User: How can a nanobody grip a helical surface where acidic side chains sit among glutamines and small hydrophobic patches? The target is the Tetratrico peptide repeat group 5 domain-containing protein from Selenomonadales.

Target sequence: MAASPQIINRLACQDKDGIIQYLTAAGQVQDNAAAQNQWFDDMNRVRQTLPMVLNLDELLAICEAVLTAYPKANNALFQRAIILNDKGEYQDALTIINQIYPLMTGGKKPALFLKVQLLKCLGAPVSEINDVLTELEGLG

Starting nanobody: EVQLVESGGGLVQAGGSLRLSCAASGSISNVLLMGWYRQAPGKQRVVVASISSRGSTYYSNSVKGRFTISRDNAKNTVYLQMNSLKPEDTAVYYCWLLTSDAKAYWGQGTQVTVSS

Modelled complex:
Amino acid sequence: MAASPQIINRLACQDKDGIIQYLTAAGQVQDNAAAQNQWFDDMNRVRQTLPMVLNLDELLAICEAVLTAYPKANNALFQRAIILNDKGEYQDALTIINQIYPLMTGGKKPALFLKVQLLKCLGAPVSEINDVLTELEGLG
Amino acid sequence: EVQLVESGGGLVQAGGSLRLSCAASGSISNVLLMGWYRQAPGKQRVVVASISSRGSTYYSNSVKGRFTISRDNAKNTVYLQMNSLKPEDTAVYYCWLLTSDAKAYWGQGTQVTVSS
């Protein structure tokens, strides 16, 4: 899904404050699946432009604002895990992925791809990594 | 390590005004945003207004033109001037603060009640 005009336009204008304000507000619309999917796509677009407008810690702060209000928000938890992985905080990211994965209804393939990467960075046994790869293949 | 203390809530007649204050203490040099959320009975917590460390402001559509957020940098305090209050503005108002090291802090909340 494409990023919203609100994000595309603000990235073009290098409007850091506007991005942070918009995404912290939009991420707290928890009772609308389309809004959550759009928020997730918008977060992905901003992450793809790092460090042009925001840095990793500023993007993480948006997740923390959402999670302080809604600690079980799966989309925000997943974004937090992605960002923690980019920061090299592999065990914390893995803990989040293991927490949210059984509850996910979509995005399971990307979550298992991330889990494989995290296990490799943590030096996990090859057998553990292969178990995750087998599960990933079973998703088709 | 950041503490938020809210004041200024209360009961007011429709059409009236209130000014909320929120003082931040602790490690406040890392502030990205300060602002206000509100939660009406039976509803989710929603953003009202926020202000960046550079002074950029955001307002939800329901309060634009009636509410003004401002900041006193010397006192690390954010204010919400609420004019032309309506019964639909009745809620618990929460101060919040977002830091550049990815931490969010919330105040205890202050009740605002607007009678018709």
């Amino acid at each position: 899904m494409a990023a919203s005009p609100q994000i595309i336009n603000r990235l073009a204008c290098q409007d850091k404050d506007g991005i942070i304000q918009y995404l912290t507000a939009a991420g707290q619309v928890q009772d609308n699946a389309a809004a959550q999917n759009q928020w997730f796509d918008d977060m992905n677009r901003v992450r793809q432009t790092l460090p042009m407008v925001l840095n990793l810690d500023e993007l993480l702060a948006i997740c923390e604002a959402v999670l302080t209000a809604y600690p079980k928000a799966n989309n925000a938890l997943f974004q937090r895990a992605i960002i923690l992985n980019d920061k090299g905080e592999y065990q914390d990211a893995l803990t989040i992925i293991n927490q949210i994965y059984p509850l996910m209804t979509g995005g399971k393939k990307p979550a298992l791809f991330l889990k494989v990467q995290l296990l490799k960075c943590l030096g996990a046994p090859v057998s553990e990594i292969n178990d995750v790869l087998t599960e990933l293949e079973g998703l088709g | 390590e950041v503490q938020l203390v809210e004041s200024g809530g209360g009961l007011v007649q429709a059409g009236g005004s209130l000014r909320l204050s929120c003082a931040a203490s602790g490690s406040i040099s890392n502030v990205l945003l300060m602002g206000w959320y509100r939660q009406a009975p039976g509803k989710q917590r929603v953003v009202v207004a926020s202000i960046s460390s550079r002074g950029s402001t955001y307002y939800s559509n329901s309060v634009k033109g009636r509410f003004t957020i401002s900041r006193d940098n010397a006192k690390n305090t954010v204010y919400l001037q609420m004019n032309s209050l309506k019964p639909e503005d009745t809620a618990v108002y929460y101060c919040w603060l977002l830091t550049s090291d990815a931490k969010a802090y919330w105040g205890q909340g202050t009740q605002v009640t607007v009678s018709s």

Advisor: It has to satisfy polar groups while covering the hydrophobic ones. All structures and outcomes here are computed, not measured. Numbering is sequential along each chain, and each candidate is compared with the template, the best design so far.

User: The binder's Leu32 rests on the target's Glu58, and its Arg54 grazes Asp17. Would L32M + R54G hold on more firmly?

Advisor: No, less firmly, by prediction, and no reliable pose emerges. Losing arginine's charge beside an acid may contribute.

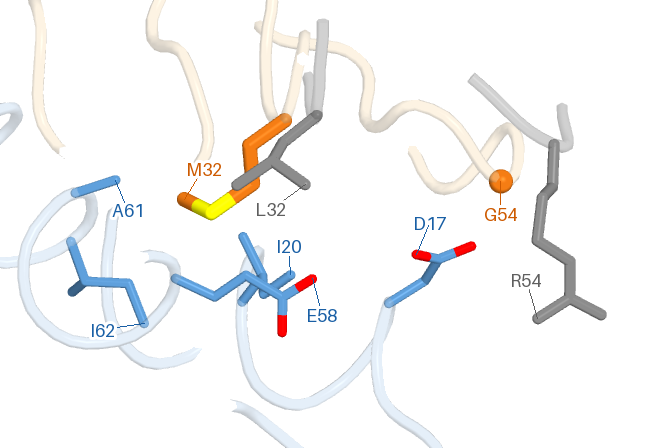
L32M + R54G near the target's Asp17 and Glu58, with old side chains gray, new ones orange and target residues blue. Only one of the repeated predictions is pictured each time, with dashes for its possible hydrogen bonds; a bond that most other predictions lack is treated as absent in the text.

User: Ser52 hydrogen-bonds to the target's Asp17, and Ala104 lies against its Ala65 and Thr68. Would S52T + A104S strengthen the grip?

Advisor: No, the predicted grip weakens and the placement becomes uncertain. Threonine keeps a hydroxyl, so its extra methyl or the added polarity at 104 may be responsible.

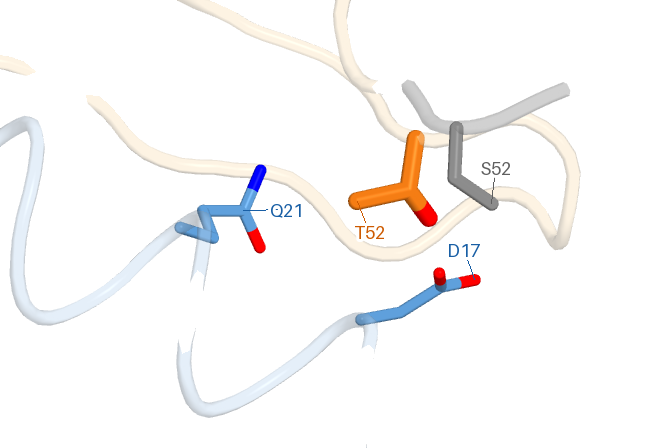
S52T beside the target's Asp17 and Gln21.

User: Ser56, like Ser52, touches the target's Asp17, and it forms a backbone hydrogen bond with Gln21. How would S52V + S56G fare?

Advisor: Likely worse than the template, with no dependable pose. Valine cannot donate serine's hydrogen bond, and glycine may loosen CDR2.

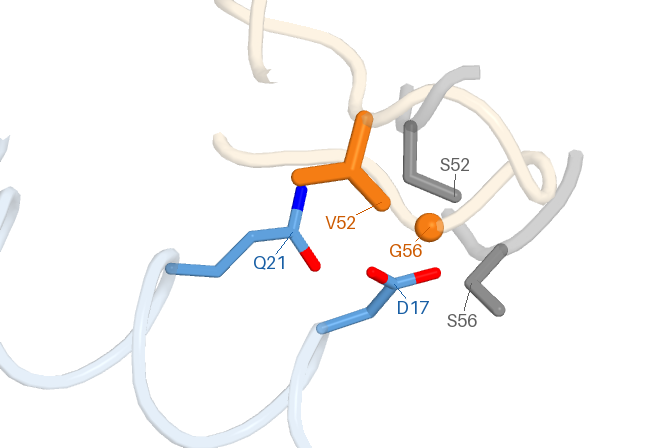
S52V + S56G near the target's Asp17 and Gln21.

User: Take Ser56 again, along with CDR3's Trp96, which covers the target's Thr24. Would S56R + W96Q bind more firmly?

Advisor: Yes, far more firmly in the prediction, and this becomes the template. Arg56 keeps serine's contacts and adds a salt bridge to the target's Asp15, despite the like charge of Arg10 nearby. Gln96 only brushes the target, and the binder's Tyr37 loses its hydrogen bond to the target's Gln28. The salt bridge plausibly drives the gain, though neither change is isolated.

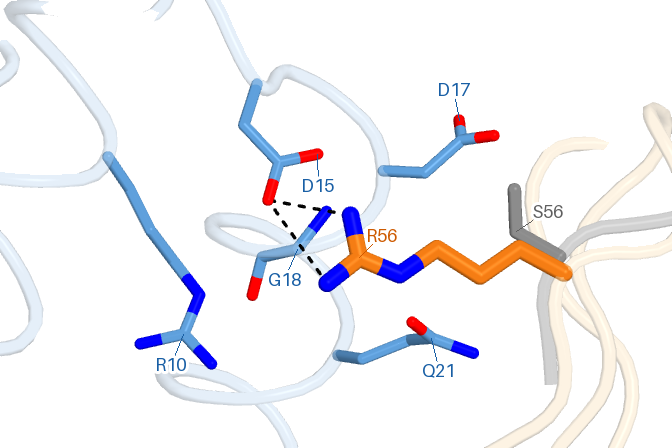
S56R among the target's Arg10, Asp15, Asp17 and Gln21.

User: Arg56 now pairs with the target's Asp15, and Ala102 sits against its Asp57 and Leu60. Would R56Q + A102R tighten binding?

Advisor: No, modelled binding weakens. Gln56 hydrogen-bonds to the target's Gln21 but gives up the Asp15 bridge. Arg102 pairs with the target's Glu89 while approaching the positive Lys87, and the binder's Arg54 gains a bridge to Asp17. These new pairs apparently fail to cover the costs.

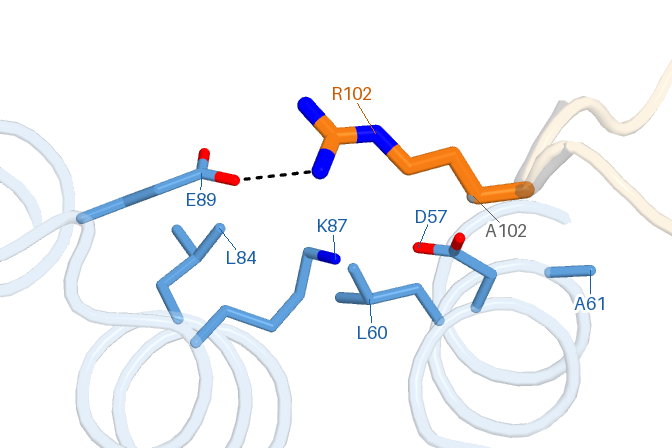
A102R near the target's Asp57, Leu60, Lys87 and Glu89.

User: Leu32 now contacts the target's Ile20 and Glu58, and Ala104 its Glu64 and Ala65. Changing both, along with Arg56 and Ala102, how would L32V + R56L + A102K + A104T do?

Advisor: Likely far worse, without a credible pose. Leucine cannot pair with the target's Asp15, and both alanine sites gain bulk, so several causes are possible.

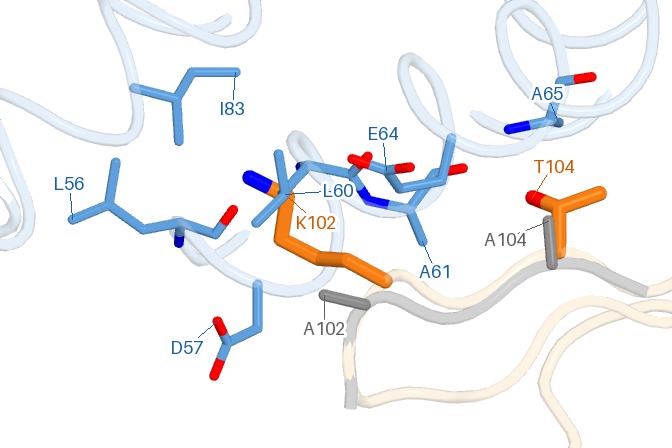
A102K + A104T overlaid on the template's pose, near the target's Leu60, Glu64 and Ala65.

User: Ile51 skims the target's Gln21, next to Ser52 and its bond to Asp17. Would I51P + S52D hold more firmly?

Advisor: No, much less firmly, the prediction says, and no pose is convincing. Asp52 would face another acid, while proline may distort the strand entering CDR2.

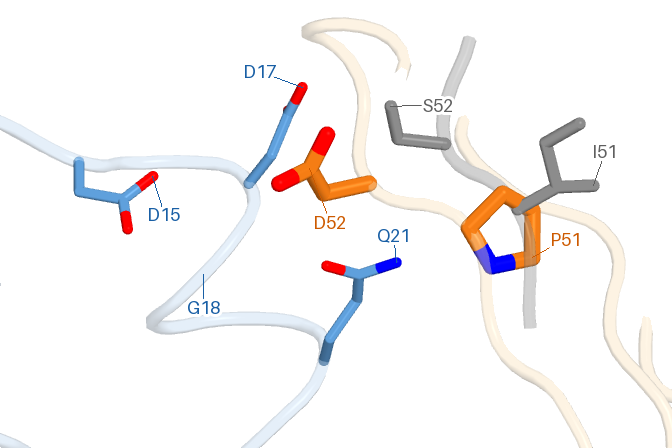
I51P + S52D overlaid on the template's pose, near the target's Asp17 and Gln21.

User: Gln96 lightly touches the target's Thr24, Gln28 and Ala65. Would S52D + Q96L strengthen the grip?

Advisor: No, the computed grip weakens sharply, again with no settled pose. Both candidates with Asp52 fall heavily, which suggests repulsion from the target's Asp17.

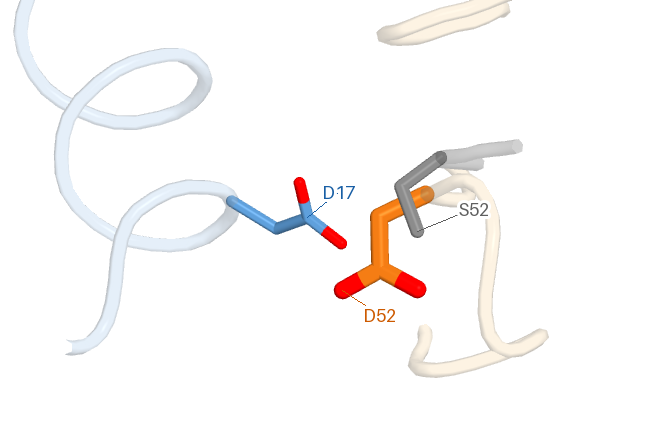
S52D beside the target's Asp17.

User: Leu32 and Leu33 share the target's Ile20, and Leu33 also meets Gln21 and Thr24. Tyr58 grazes the target's Gln21, and Lys103 its Ala61. How would L32R + L33I + Y58V + K103R compare?

Advisor: Likely far worse than the template, with the position unresolved. Reshaping both CDR1 leucines may spoil their hydrophobic cover of the target's Ile20.

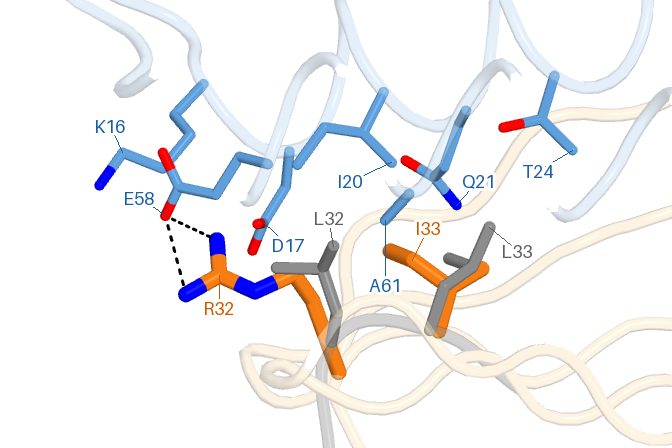
L32R + L33I near the target's Ile20, Gln21, Thr24 and Glu58.

User: Ser100 just reaches the target's Asp57 and Glu58. With aromatics there and at Arg56, Gln96 and Ala104, would R56Y + Q96F + S100Y + A104Y hold more firmly?

Advisor: No, it is predicted to hold far less firmly and finds no trustworthy pose. Tyr56 lacks the charge to pair with the target's Asp15, and the rings may crowd CDR3.

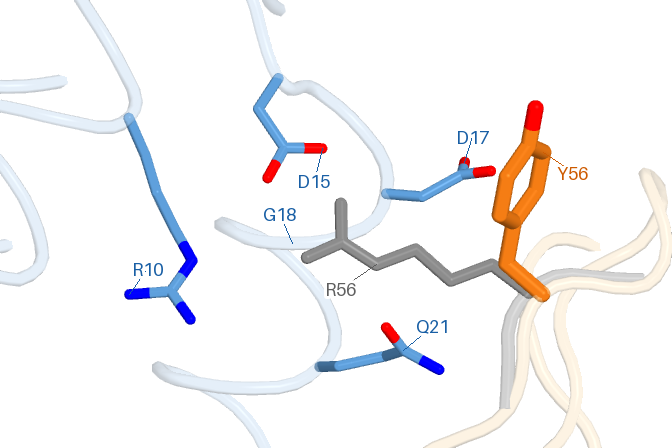
R56Y overlaid on the template's pose, near the target's Arg10, Asp15 and Asp17.

User: Arg56 bridges to the target's Asp15, while Ala104 meets its Glu64 and Ala65. Would R56S + A104S improve binding?

Advisor: No, predicted binding weakens. Ser104 keeps alanine's contacts, whereas Ser56 retains only the backbone hydrogen bond with the target's Gln21. That points toward the loss of arginine as the main cost.

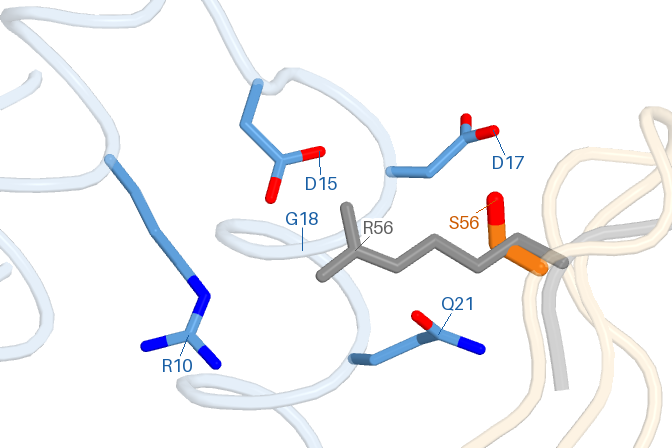
R56S among the target's Asp15, Asp17 and Gln21.

User: Ala102 and Ala104 lie along the target helix running from Asp57 through Ala65. How would A102V + A104Y fare?

Advisor: Likely far worse, with no reliable placement. A branched side chain and a large ring may keep CDR3 from lying close to that helix.

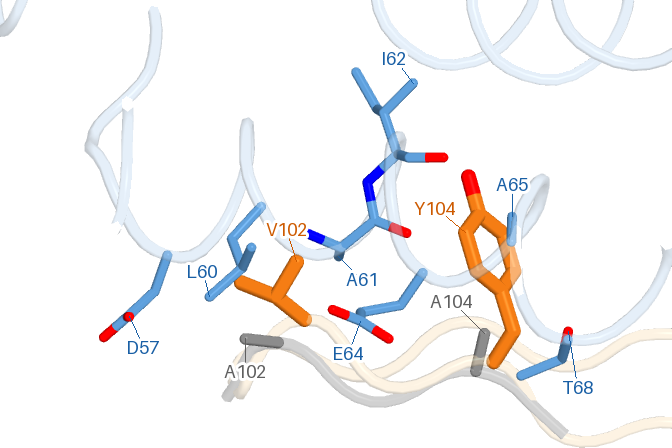
A102V + A104Y overlaid on the template's pose, near the target's Leu60, Glu64 and Ala65.

User: Alongside those alanines, take Thr99, which brushes the target's Ala61, and Leu33, against its Ile20, Gln21 and Thr24. Would L33P + T99S + A102V + A104L hold more firmly?

Advisor: No, far less firmly in the model, and the pose is uncertain. Crowding of CDR3 is again plausible, but proline could also disrupt CDR1.

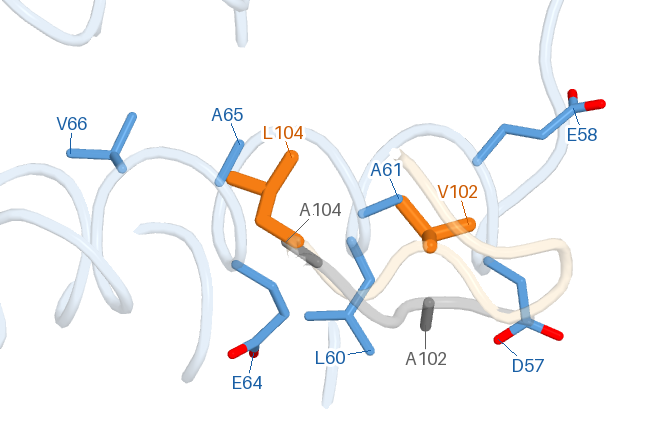
A102V + A104L overlaid on the template's pose, near the target's Leu60, Ala61 and Ala65.

User: Leu98 covers the target's Ala61 and Ala65, and Ala102 its Asp57 and Leu60, while Tyr58 and Ser100 make only glancing contact. Would Y58L + L98V + S100A + A102P strengthen the grip?

Advisor: Yes, predicted binding strengthens, and these changes join the template. Pro102 nestles against the target's Leu60, Ala61 and Glu64, Val98 keeps Ala61, and Leu58 settles on Gln21. Ala100 remains peripheral, and the binder's Arg54 gains a salt bridge to the target's Asp17. Proline may stiffen CDR3 in a fitting shape, but the credit cannot be divided.

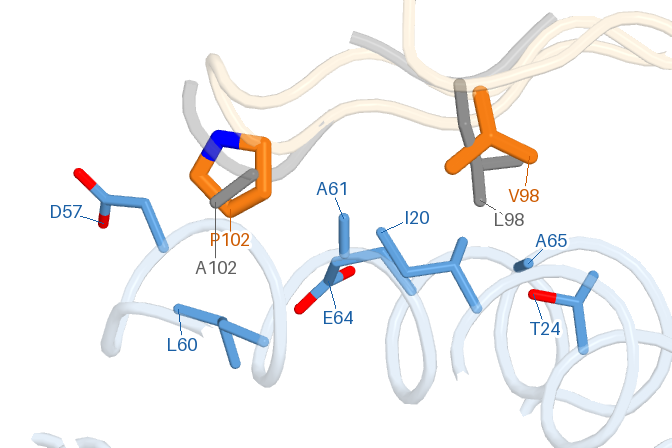
L98V + A102P near the target's Leu60, Ala61, Glu64 and Ala65.

User: Leu33 touches the target's Ile20 and Gln21, Ser52 its Asp17, Arg56 its Asp15 and Ala104 its Ala65. How would L33Y + S52L + R56W + A104Y do?

Advisor: Likely far worse than the template, with no convincing pose. Bulky, uncharged replacements at 52 and 56 probably suit the target's two aspartates poorly.

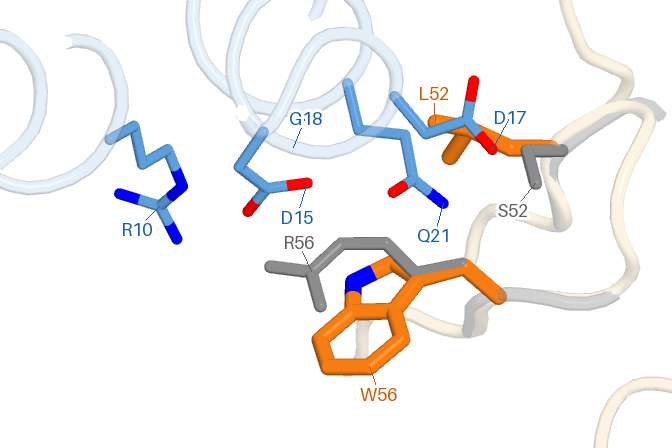
S52L + R56W overlaid on the template's pose, near the target's Asp15, Asp17 and Gln21.

User: Met34 has no lasting target contact, while Pro102 meets the target's Leu60, Ala61 and Glu64. Would M34E + P102G hold more firmly?

Advisor: No, predicted binding is much weaker, and no pose is dependable. Glycine removes proline's rigidity and contact surface. Position 34 usually faces a nanobody's core, so glutamate could also unsettle the fold.

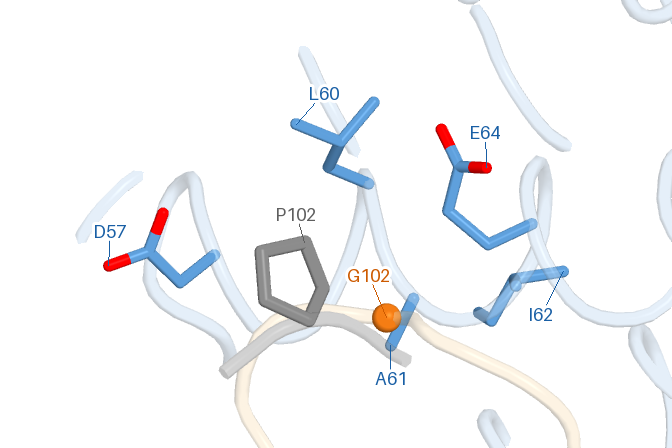
P102G overlaid on the template's pose, near the target's Leu60, Ala61 and Glu64.

User: Which design comes out best overall?

Advisor: The one carrying S56R + Y58L + W96Q + L98V + S100A + A102P. Its predicted binding is far better than the start's, with moderate confidence in the interface.

Final nanobody: EVQLVESGGGLVQAGGSLRLSCAASGSISNVLLMGWYRQAPGKQRVVVASISSRGRTLYSNSVKGRFTISRDNAKNTVYLQMNSLKPEDTAVYYCQLVTADPKAYWGQGTQVTVSS

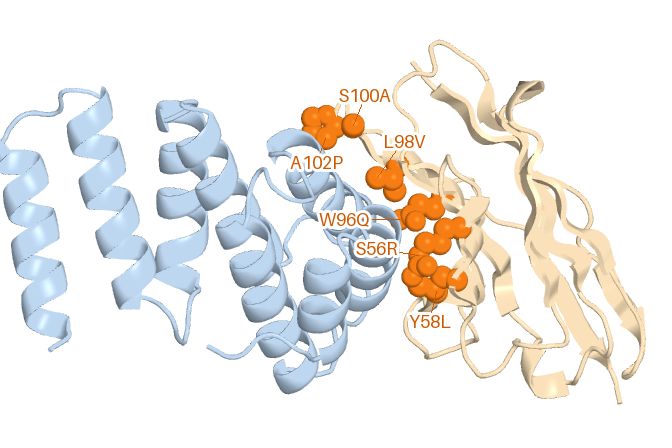
The whole final complex, with the target pale blue, the binder pale orange and changed side chains as orange spheres.

User: What does this target want from a binder?

Advisor: The predictions favor a polar, positive CDR2: Arg56 for the target's Asp15, Ser52 and Arg54 for its Asp17, and hydrogen bonds from Ser50 and Arg56 to its Gln21. They favor leucines at 32 and 33 over the target's Ile20, and compact, nonpolar Val98, Pro102 and Ala104 along its helix from Leu60 to Ala65, with the binder's Trp106 covering Thr68 and Ala69.

They disfavor acid or added bulk at 52, loss of the charge at 56, and large side chains at 104. Since every candidate combines changes, each single-position preference remains an inference.